The target is a peptidase inhibitor family I36 protein from Streptomyces.

Target sequence: MRTRSVLTALGASVALTLGAASGAGADVGPAAPFEDCKRGYICVYTGLNGTGVMQKWLGDDPNWLDGDKQFHGRVRSICNHGTEDPNNLETVLFYFQTNYRSYYASAGKDWCGNTQSDGSSVKLRSHKWVKA

Starting antibody Fv, numbered sequentially along each chain: VH: EVQLQESGPSLVKPSQTLSLTCSVTGDSIKHGLWSWIRKFPGNKLEYMGYIIIGDETYYHPSLKSRISITRDTSKNQYYLQLNSVTTEDTATYYCASNPLDVWGAGTTVTVSS VL: DIVLTQSPATLSVTPGDSVSLSCRASQSVEEALHWYQQKSHESPRLLIKYASIRASGIPSRFSGSGSGTDFTLSINSVETEDFGMYFCQQNYQDNSTFGGGTKLEIK

Computed backbone of the complex, before any changes:
């Protein structure tokens, strides 16, 4: 991890030139998959293995297209880092449509992986936590 | 290798309740989506409904008043109950896993007086 | 309800021919479209899931394409064991539906 010794402001981003992004294709550095999916969250990603644009939630979301935590992309990977819940809501159900319509698949506690075996994406639009 | 097998009566009288069992081996029914499908004479397939984790169910709208899908995870079985059957319910009934990857062999049920 | 219209209803071919079967949805199902084969007195067999992903154990002569409303199942060099019924199915809605089928028969 590079250190920014001159500027220490957390909100300030230096303009980083990602010089290797165009040359190496998908050769992203050694970051562990799903490392940015922090404990407590269900996370979805546009890229494989926790890459690309990410969205995360602590709770249910009946409509990914509205509210504060929107996700308009297509999902290639998912990571359930949910923590123990007093009501044992540890598993996440994903749906093709808003308002929990058209079940796609579930992700159990600590399951992280890709949505489709061939690396393709699915368009998901709601999720909820359920008892295992 | 996952295997599914239907069991139940082959003949049911009108107005009675059709009850079928799907026995699953090679995987646990605690997870995933477990469906009932039927095939009418004339090769028309109808998706009847499913059960998933948490015992959440979905039922075809035309069957919603008469159908129940339940499961017993200790026996690794799930069930179809269809009340008040008529001759229009004569079909071959299948159980299947999501995304209808593994199907049972099917059981033919005739509703006849 | 999403109506899946399969065409043709019957396709008569000689073994070795390459064929395409059509499934058209009355509204978009995205990629949530699946193809099955059913031979006489057998249960359906999944061929293609999510429009284009071959199911485990399915020969490479089977392939699927399409998204949204127009889908195609292709069989390159039909073999004698391929004759039978072919169905498409969508699960984009919880009210999942099947097409009426295409019968692939020997000419």
């Amino acid at each position: 991890m590079r250190t920014r010794s001159v500027l220490t402001a957390l909100g300030a981003s230096v303009a980083l030139t990602l010089g290797a992004a165009s040359g190496a294709g998908a050769d992203v550095g050694p970051a562990a998959p799903f490392e940015d999916c922090k404990r407590g969250y269900i996370c979805v990603y546009t890229g494989l293995n926790g890459t690309g644009v990410m969205q995360k939630w602590l709770g249910d979301d009946p409509n990914w297209l509205d509210g504060d935590k929107q996700f308009h992309g297509r999902v290639r990977s998912i990571c359930n880092h949910g923590t123990e819940d007093p009501n044992n809501l540890e598993t996440v159900l994903f749906y093709f449509q808003t308002n929990y319509r058209s079940y796609y698949a579930s992700a159990g506690k600590d399951w992280c992986g890709n949505t489709q075996s061939d690396g393709s994406s699915v368009k998901l639009r709601s999720h909820k936590w359920v008892k295992a | 290798e996952v295997q599914l097998q239907e069991s139940g009566p082959s003949l049911v009288k009108p107005s009675q309740t059709l009850s079928l069992t799907c026995s699953v081996t090679g995987d646990s029914i605690k997870h995933g989506l477990w469906s009932w499908i039927r095939k009418f004479p004339g090769n028309k397939l109808e998706y009847m409904g499913y059960i998933i984790i948490g015992d959440e169910t979905y039922y075809h709208p035309s069957l919603k008043s008469r159908i129940s899908i339940t499961r017993d995870t200790s026996k690794n079985q799930y069930y179809l109950q269809l009340n008040s059957v008529t001759t229009e319910d004569t079909a071959t009934y299948y159980c299947a896993s999501n995304p209808l990857d593994v199907w049972g062999a099917g059981t033919t049920v005739t509703v006849s007086s | 309800d999403i109506v899946l219209t399969q065409s043709p209803a019957t396709l008569s071919v000689t073994p070795g021919d390459s064929v395409s079967l059509s499934c058209r949805a009355s509204q978009s199902v995205e990629e949530a479209l699946h193809w099955y084969q059913q031979k006489s007195h057998e249960s359906p067999r999944l061929l293609i899931k999510y429009a284009s992903i071959r199911a485990s154990g399915i020969p490479s002569r089977f392939s699927g394409s399409g998204s949204g409303t127009d889908f195609t199942l292709s069989i390159n060099s039909v073999e004698t064991e391929d004759f039978g019924m072919y169905f498409c199915q969508q699960n984009y809605q919880d009210n999942s539906t099947f097409g009426g089928g295409t019968k692939l028969e020997i000419k």

All structures and effects on binding described here come from computational prediction, and none from laboratory measurement.

Round 1 takes the starting design as the reference. When H:Y50V is introduced, the predicted complex is much weaker. (H: and L: mark the antibody's heavy and light chains, and unprefixed residues are the target's.) H:Tyr50, in CDR-H2, only grazes Tyr103, yet the valine variant cannot be placed reliably on the target. So light a contact does not explain the loss, though the ring may support the neighbouring loops. The reference stays.

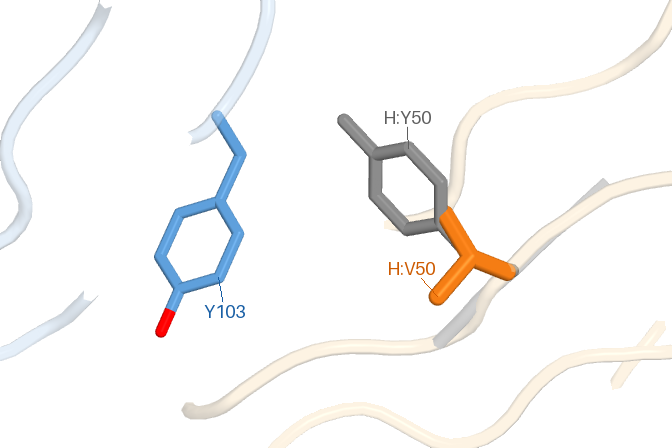
H:Y50V laid onto the reference pose near Tyr103, with the old side chain gray, the new one orange and target residues blue. Here and below, any dashes link polar atoms that lie close in one sampled model; the description keeps to bonds found in a majority of the models.

Round 2 combines L:I53N and L:Y92D, which per the model probably lower affinity sharply. In the reference, L:Ile53 of CDR-L2 rests against Gln116 and Asp118. L:Tyr92 of CDR-L3 lies against Phe96 and Gln97, and its backbone hydrogen-bonds to Gln97 and Ser102. Both substitutions trade nonpolar surface for a polar group, but with no trustworthy pose and two changes at once, the cause stays open. Neither is kept.

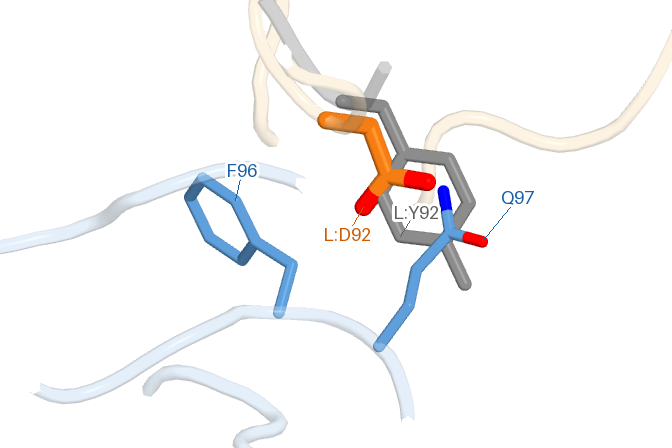
L:Y92D laid onto the reference pose, beside Phe96 and Gln97.

In round 3, predicted engagement of the target by the H:I52Y, L:E30D variant wanes steeply. H:Ile52 of CDR-H2 normally sits against Tyr103, and L:Glu30 of CDR-L1 forms salt bridges with Arg74 and Lys123. Tyrosine could crowd the first site, and the shorter aspartate could fall short at the second. The model settles on no binding mode that would distinguish these ideas, and the reference stands.

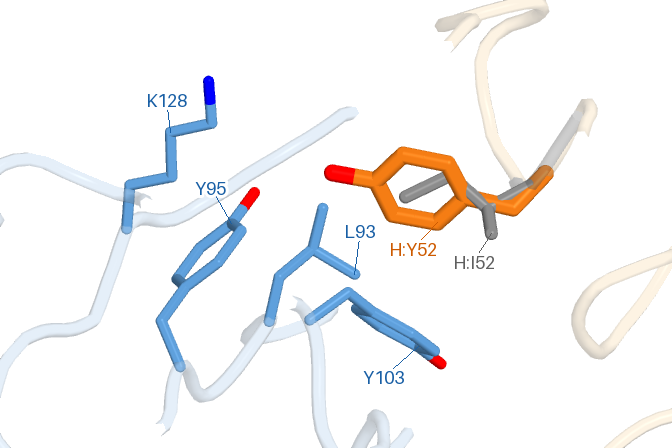
H:I52Y laid onto the reference pose, with Leu93, Tyr95, Tyr103 and Lys128.

When L:S52F and L:Y92R are introduced in round 4, the modelled complex is far weaker. L:Ser52 of CDR-L2 hardly reaches Asp118, while the phenylalanine meets Ser120. L:Arg92 keeps both backbone hydrogen bonds and the contact with Gln97, but loses Phe96. The pose shifts, and L:Glu30 gives up its salt bridge to Arg74. Added bulk at one site or positive charge at the other could be responsible, and both substitutions are dropped.

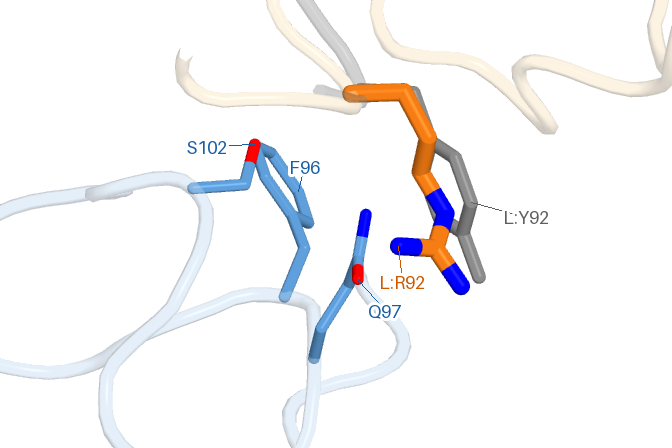
L:Y92R with Phe96, Gln97 and Ser102.

Round 5 pairs L:E30P with L:Y92S, and the model points to a large fall in affinity. Proline removes the charge that pairs with Arg74 and Lys123 and constrains the backbone, while serine removes the ring beside Phe96 and Gln97. The variant has no dependable pose, and the two effects cannot be separated. The reference is unchanged.

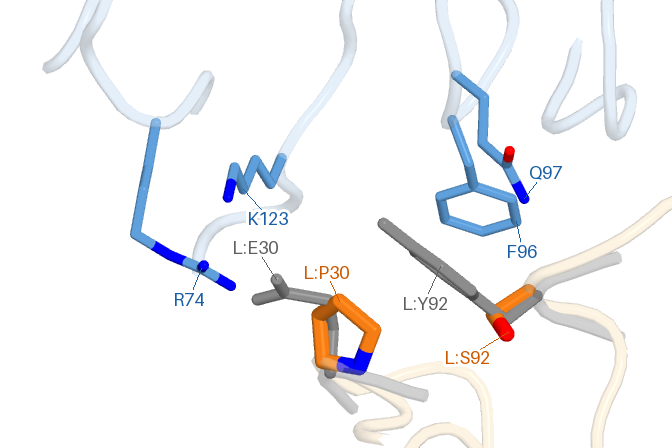
L:Y92S and L:E30P laid onto the reference pose, with Arg74, Phe96, Gln97 and Lys123.

In round 6, computed engagement by the L:Y50F variant persists essentially unchanged. At this CDR-L2 position, phenylalanine contacts Phe96, Tyr104 and Gln116 just as tyrosine does. The ring therefore seems to do the work, with little help from the hydroxyl. The reference keeps its tyrosine.

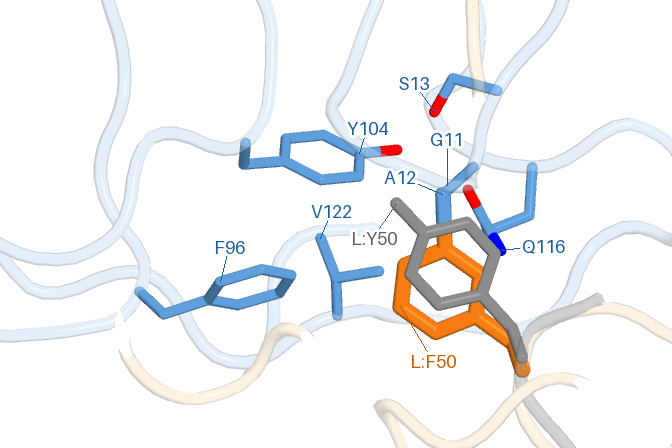
L:Y50F, with the old binder laid onto the new pose, near Phe96, Tyr104 and Gln116.

When L:A32V is introduced in round 7, the predicted complex is tighter. Both alanine and valine touch Phe96 from CDR-L1, and valine's two extra carbons plausibly fill the space beside the ring better. The pose also moves and brings H:His31 against Val6, so the gain may not be wholly local. This variant becomes the reference.

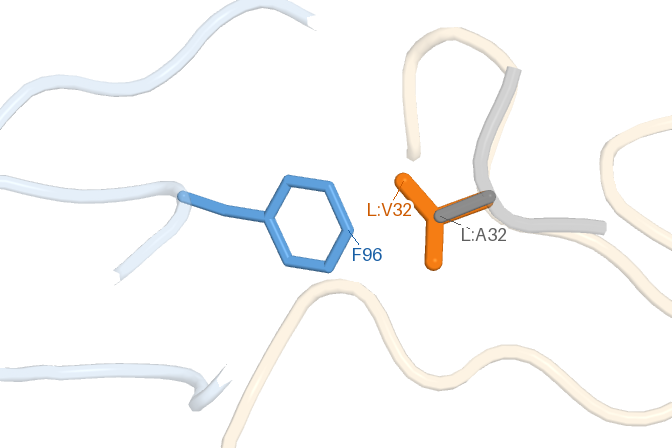
L:A32V beside Phe96.

Round 8 makes H:N98H, which per the model probably boosts affinity. H:Asn98, in CDR-H3, only brushes Arg2 and Tyr104. Histidine lies against Tyr103 and hydrogen-bonds to the backbone of Tyr104, while its own backbone bonds to Ser5. A ring that can both pack and hydrogen-bond appears to suit this spot. The accompanying shift in pose costs H:Ile53 its contact with Thr91 and H:Glu56 a hydrogen bond to Tyr95. H:N98H joins L:A32V in the reference.

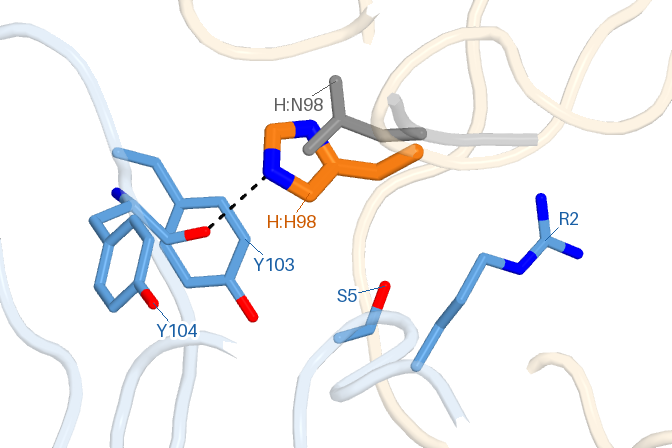
H:N98H with Arg2, Ser5, Tyr103 and Tyr104.

In round 9, predicted engagement by the L:D94H variant wanes markedly. L:Asp94 of CDR-L3 holds Ser102 in two ways, through its own backbone and through a side-chain hydrogen bond to the serine's backbone. Histidine makes neither bond and leans on Arg101 instead. The pose shifts, and a contact gained between L:Tyr50 and Phe96 does not compensate. The small carboxylate probably fits this target loop better than a bulky ring, and the aspartate stays.

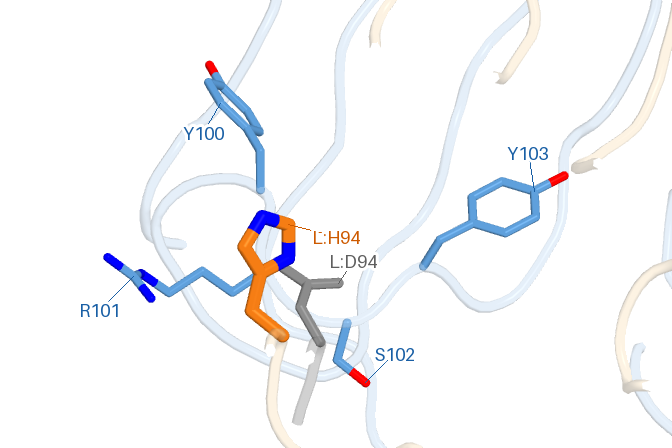
L:D94H with Tyr100, Arg101, Ser102 and Tyr103.

When L:Y92N is introduced in round 10, the modelled complex is about as tight as the reference. Asparagine gives up the packing against Phe96 and Gln97 but preserves the backbone hydrogen bonds to Gln97 and Ser102. Elsewhere, L:Glu30 regains Arg74, the L:Asn91 backbone bonds to Ser102, and L:Asp94 touches Arg101, while the backbone bonds from H:His98 to Ser5 and from L:Asp94 to Ser102 disappear. These exchanges may balance out. The ring thus looks dispensable, so its removal alone is unlikely to explain rounds 2, 4 and 5. The reference retains L:Tyr92.

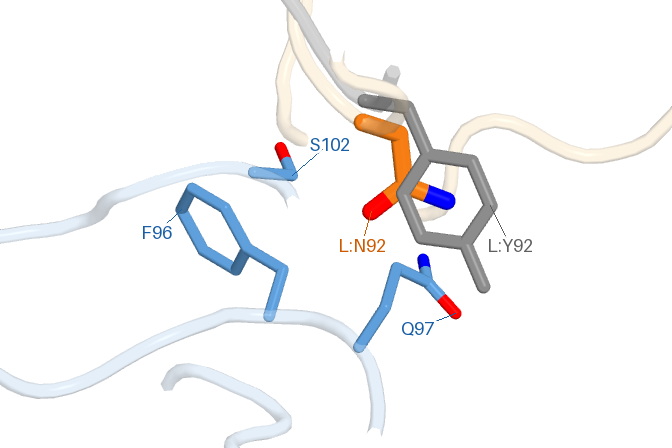
L:Y92N with Phe96, Gln97 and Ser102.

Round 11 shortens a CDR-L3 side chain with L:Q93N, which the model expects to lower affinity. Both amides only skim Gln97 and Ser102, so direct contacts do not account for the result. Around them, L:Tyr92 loses Phe96, and the backbone bonds from L:Asp94 to Ser102 and from H:His98 to Ser5 go. L:Tyr50 gains Phe96, and the L:Asn91 backbone bonds to Ser102. A similar exchange of hydrogen bonds is tolerated in round 10, so an effect on loop shape is only a guess. The glutamine stays.

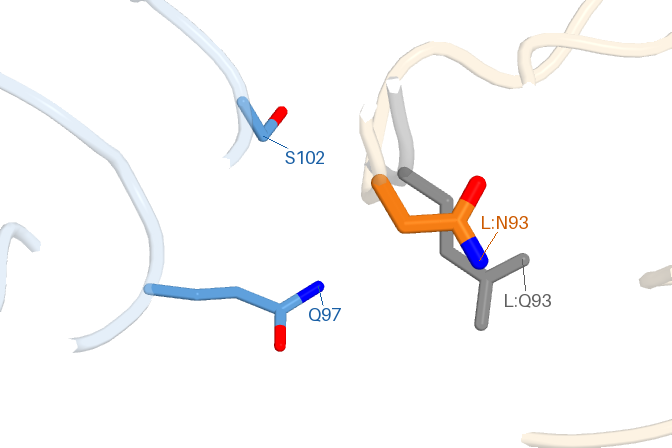
L:Q93N near Gln97 and Ser102.

In round 12, computed engagement by the H:E56M variant wanes. H:Glu56 of CDR-H2 forms a salt bridge with Lys128, which methionine exchanges for nonpolar contact with Leu93 and Val130. H:His98 also loses Tyr103 and Ser5, and L:Asn91 replaces L:Asp94 in the backbone bond to Ser102. The charge pair seems to be worth more than the added packing, and the glutamate is retained.

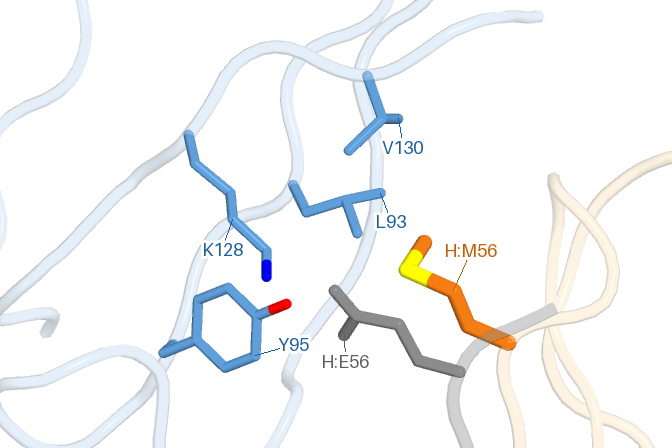
H:E56M with Leu93, Tyr95, Lys128 and Val130.

When H:I53Y and H:G54E are introduced together in round 13, the predicted complex is tighter. H:Ile53 touches Leu93 and Val130. Tyrosine keeps both, extends to Thr91, Ser106 and Ala132, and hydrogen-bonds to Ser106. H:Gly54 has no lasting contact, whereas glutamate forms a salt bridge with Arg2, lies against Val130 and Lys131, and hydrogen-bonds to the Lys131 backbone. CDR-H2 now covers more of the target's strands and meets a nearby positive charge, although neither substitution can be credited alone. The pose shifts and H:His98 loses its bond to Ser5, which suggests that this bond is not essential. Both substitutions enter the reference.

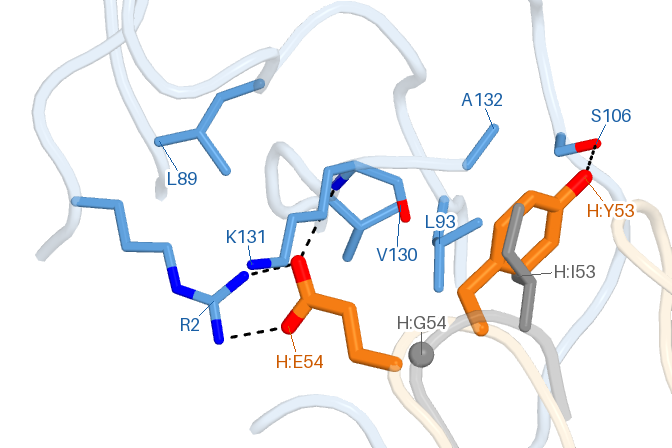
H:I53Y and H:G54E with Arg2, Leu93, Ser106, Val130, Lys131 and Ala132.

Round 14 makes H:H98I, which per the model probably lowers affinity. Histidine's contact with Tyr103 and its hydrogen bond to the Tyr104 backbone both vanish, and isoleucine finds no steady partner in the shifted pose. A branched aliphatic side chain offers neither a flat ring nor a polar group, which likely explains the loss. The histidine stays.

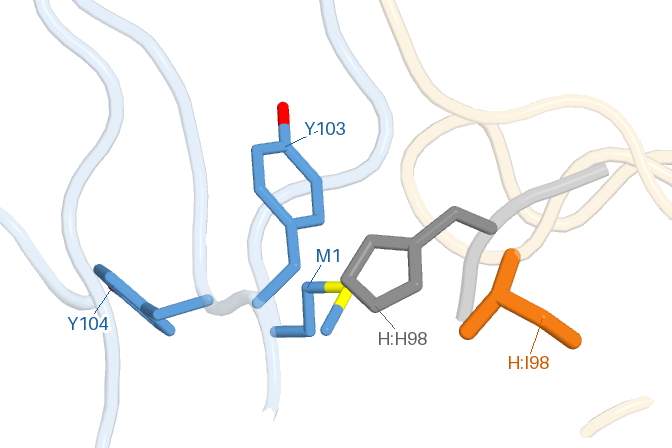
H:H98I with Met1, Tyr103 and Tyr104.

In round 15, predicted engagement by the H:L33I, H:H98L variant wanes sharply. At position 33 in CDR-H1, isoleucine touches Tyr103 as leucine does. H:Leu98 loses both histidine contacts and only just reaches Arg4, and the pose moves. This agrees with round 14, but the larger drop could come from the leucine, the altered branching at position 33, or both. Neither is carried forward.

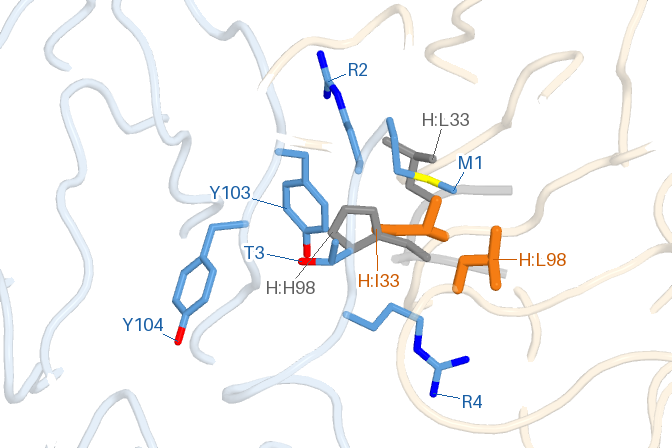
H:L33I and H:H98L with Arg2, Arg4, Tyr103 and Tyr104.

When L:Y50R is introduced in round 16, the modelled complex is weaker. Tyrosine spans Phe96, Tyr104 and Gln116, while arginine keeps only Phe96. As the pose shifts, L:Ile53 loses Asp118 and L:Tyr92 loses Phe96. Since phenylalanine is tolerated here, the site appears to prefer an aromatic ring to a flexible, charged chain. The reference holds.

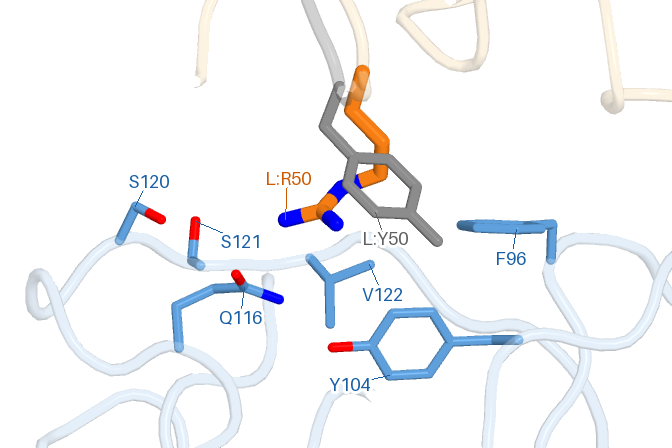
L:Y50R with Phe96, Tyr104, Gln116 and Ser120.

The best design is the one from round 13, carrying L:A32V, H:N98H, H:I53Y and H:G54E. It is predicted to bind far better than the starting design, and its interface is modelled with confidence.

Final sequence: VH: EVQLQESGPSLVKPSQTLSLTCSVTGDSIKHGLWSWIRKFPGNKLEYMGYIIYEDETYYHPSLKSRISITRDTSKNQYYLQLNSVTTEDTATYYCASHPLDVWGAGTTVTVSS VL: DIVLTQSPATLSVTPGDSVSLSCRASQSVEEVLHWYQQKSHESPRLLIKYASIRASGIPSRFSGSGSGTDFTLSINSVETEDFGMYFCQQNYQDNSTFGGGTKLEIK

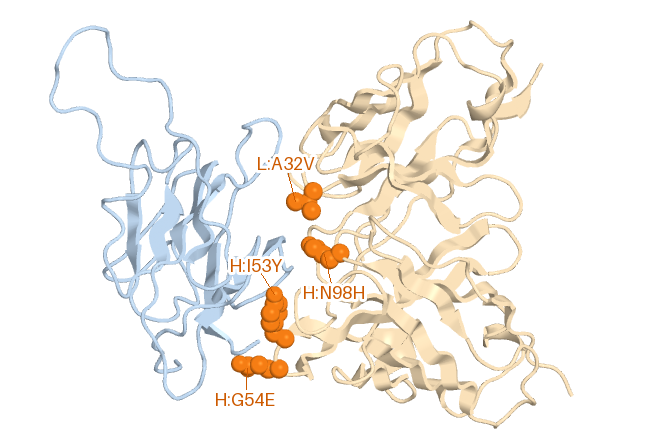
The whole final complex, with the target pale blue, the binder pale orange and the side chains that differ from the start as orange spheres.

The predictions favor a binder that surrounds the target's exposed aromatic residues. Phe96 is served by a small branched hydrophobe at L:32 and an aromatic ring at L:50, which also reaches Tyr104 and Gln116, with L:Ile53 covering Gln116 and Asp118. Tyr103 is held by H:Leu33, H:Ile52 and H:His98, whose polar ring also bonds to the Tyr104 backbone. The strand surface around Thr91, Leu93, Ser106 and Val130 is favorably covered by H:Tyr53 in combination with H:Glu54.

Around these patches, the favored design sets acidic side chains against basic ones: H:Glu54 with Arg2, H:Glu56 with Lys128, L:Glu30 with Lys123 and L:Glu31 with Arg74. CDR-L3 hydrogen-bonds to Gln97 and Ser102 through the backbone at L:92, where tyrosine or asparagine serves, and to Ser102 through L:Asp94.

The predictions disfavor aliphatic residues at H:98, methionine at H:56, arginine at L:50 and histidine at L:94. They also argue against shortening H:Tyr50 to valine or L:Gln93 to asparagine, even though both residues make little direct contact with the target.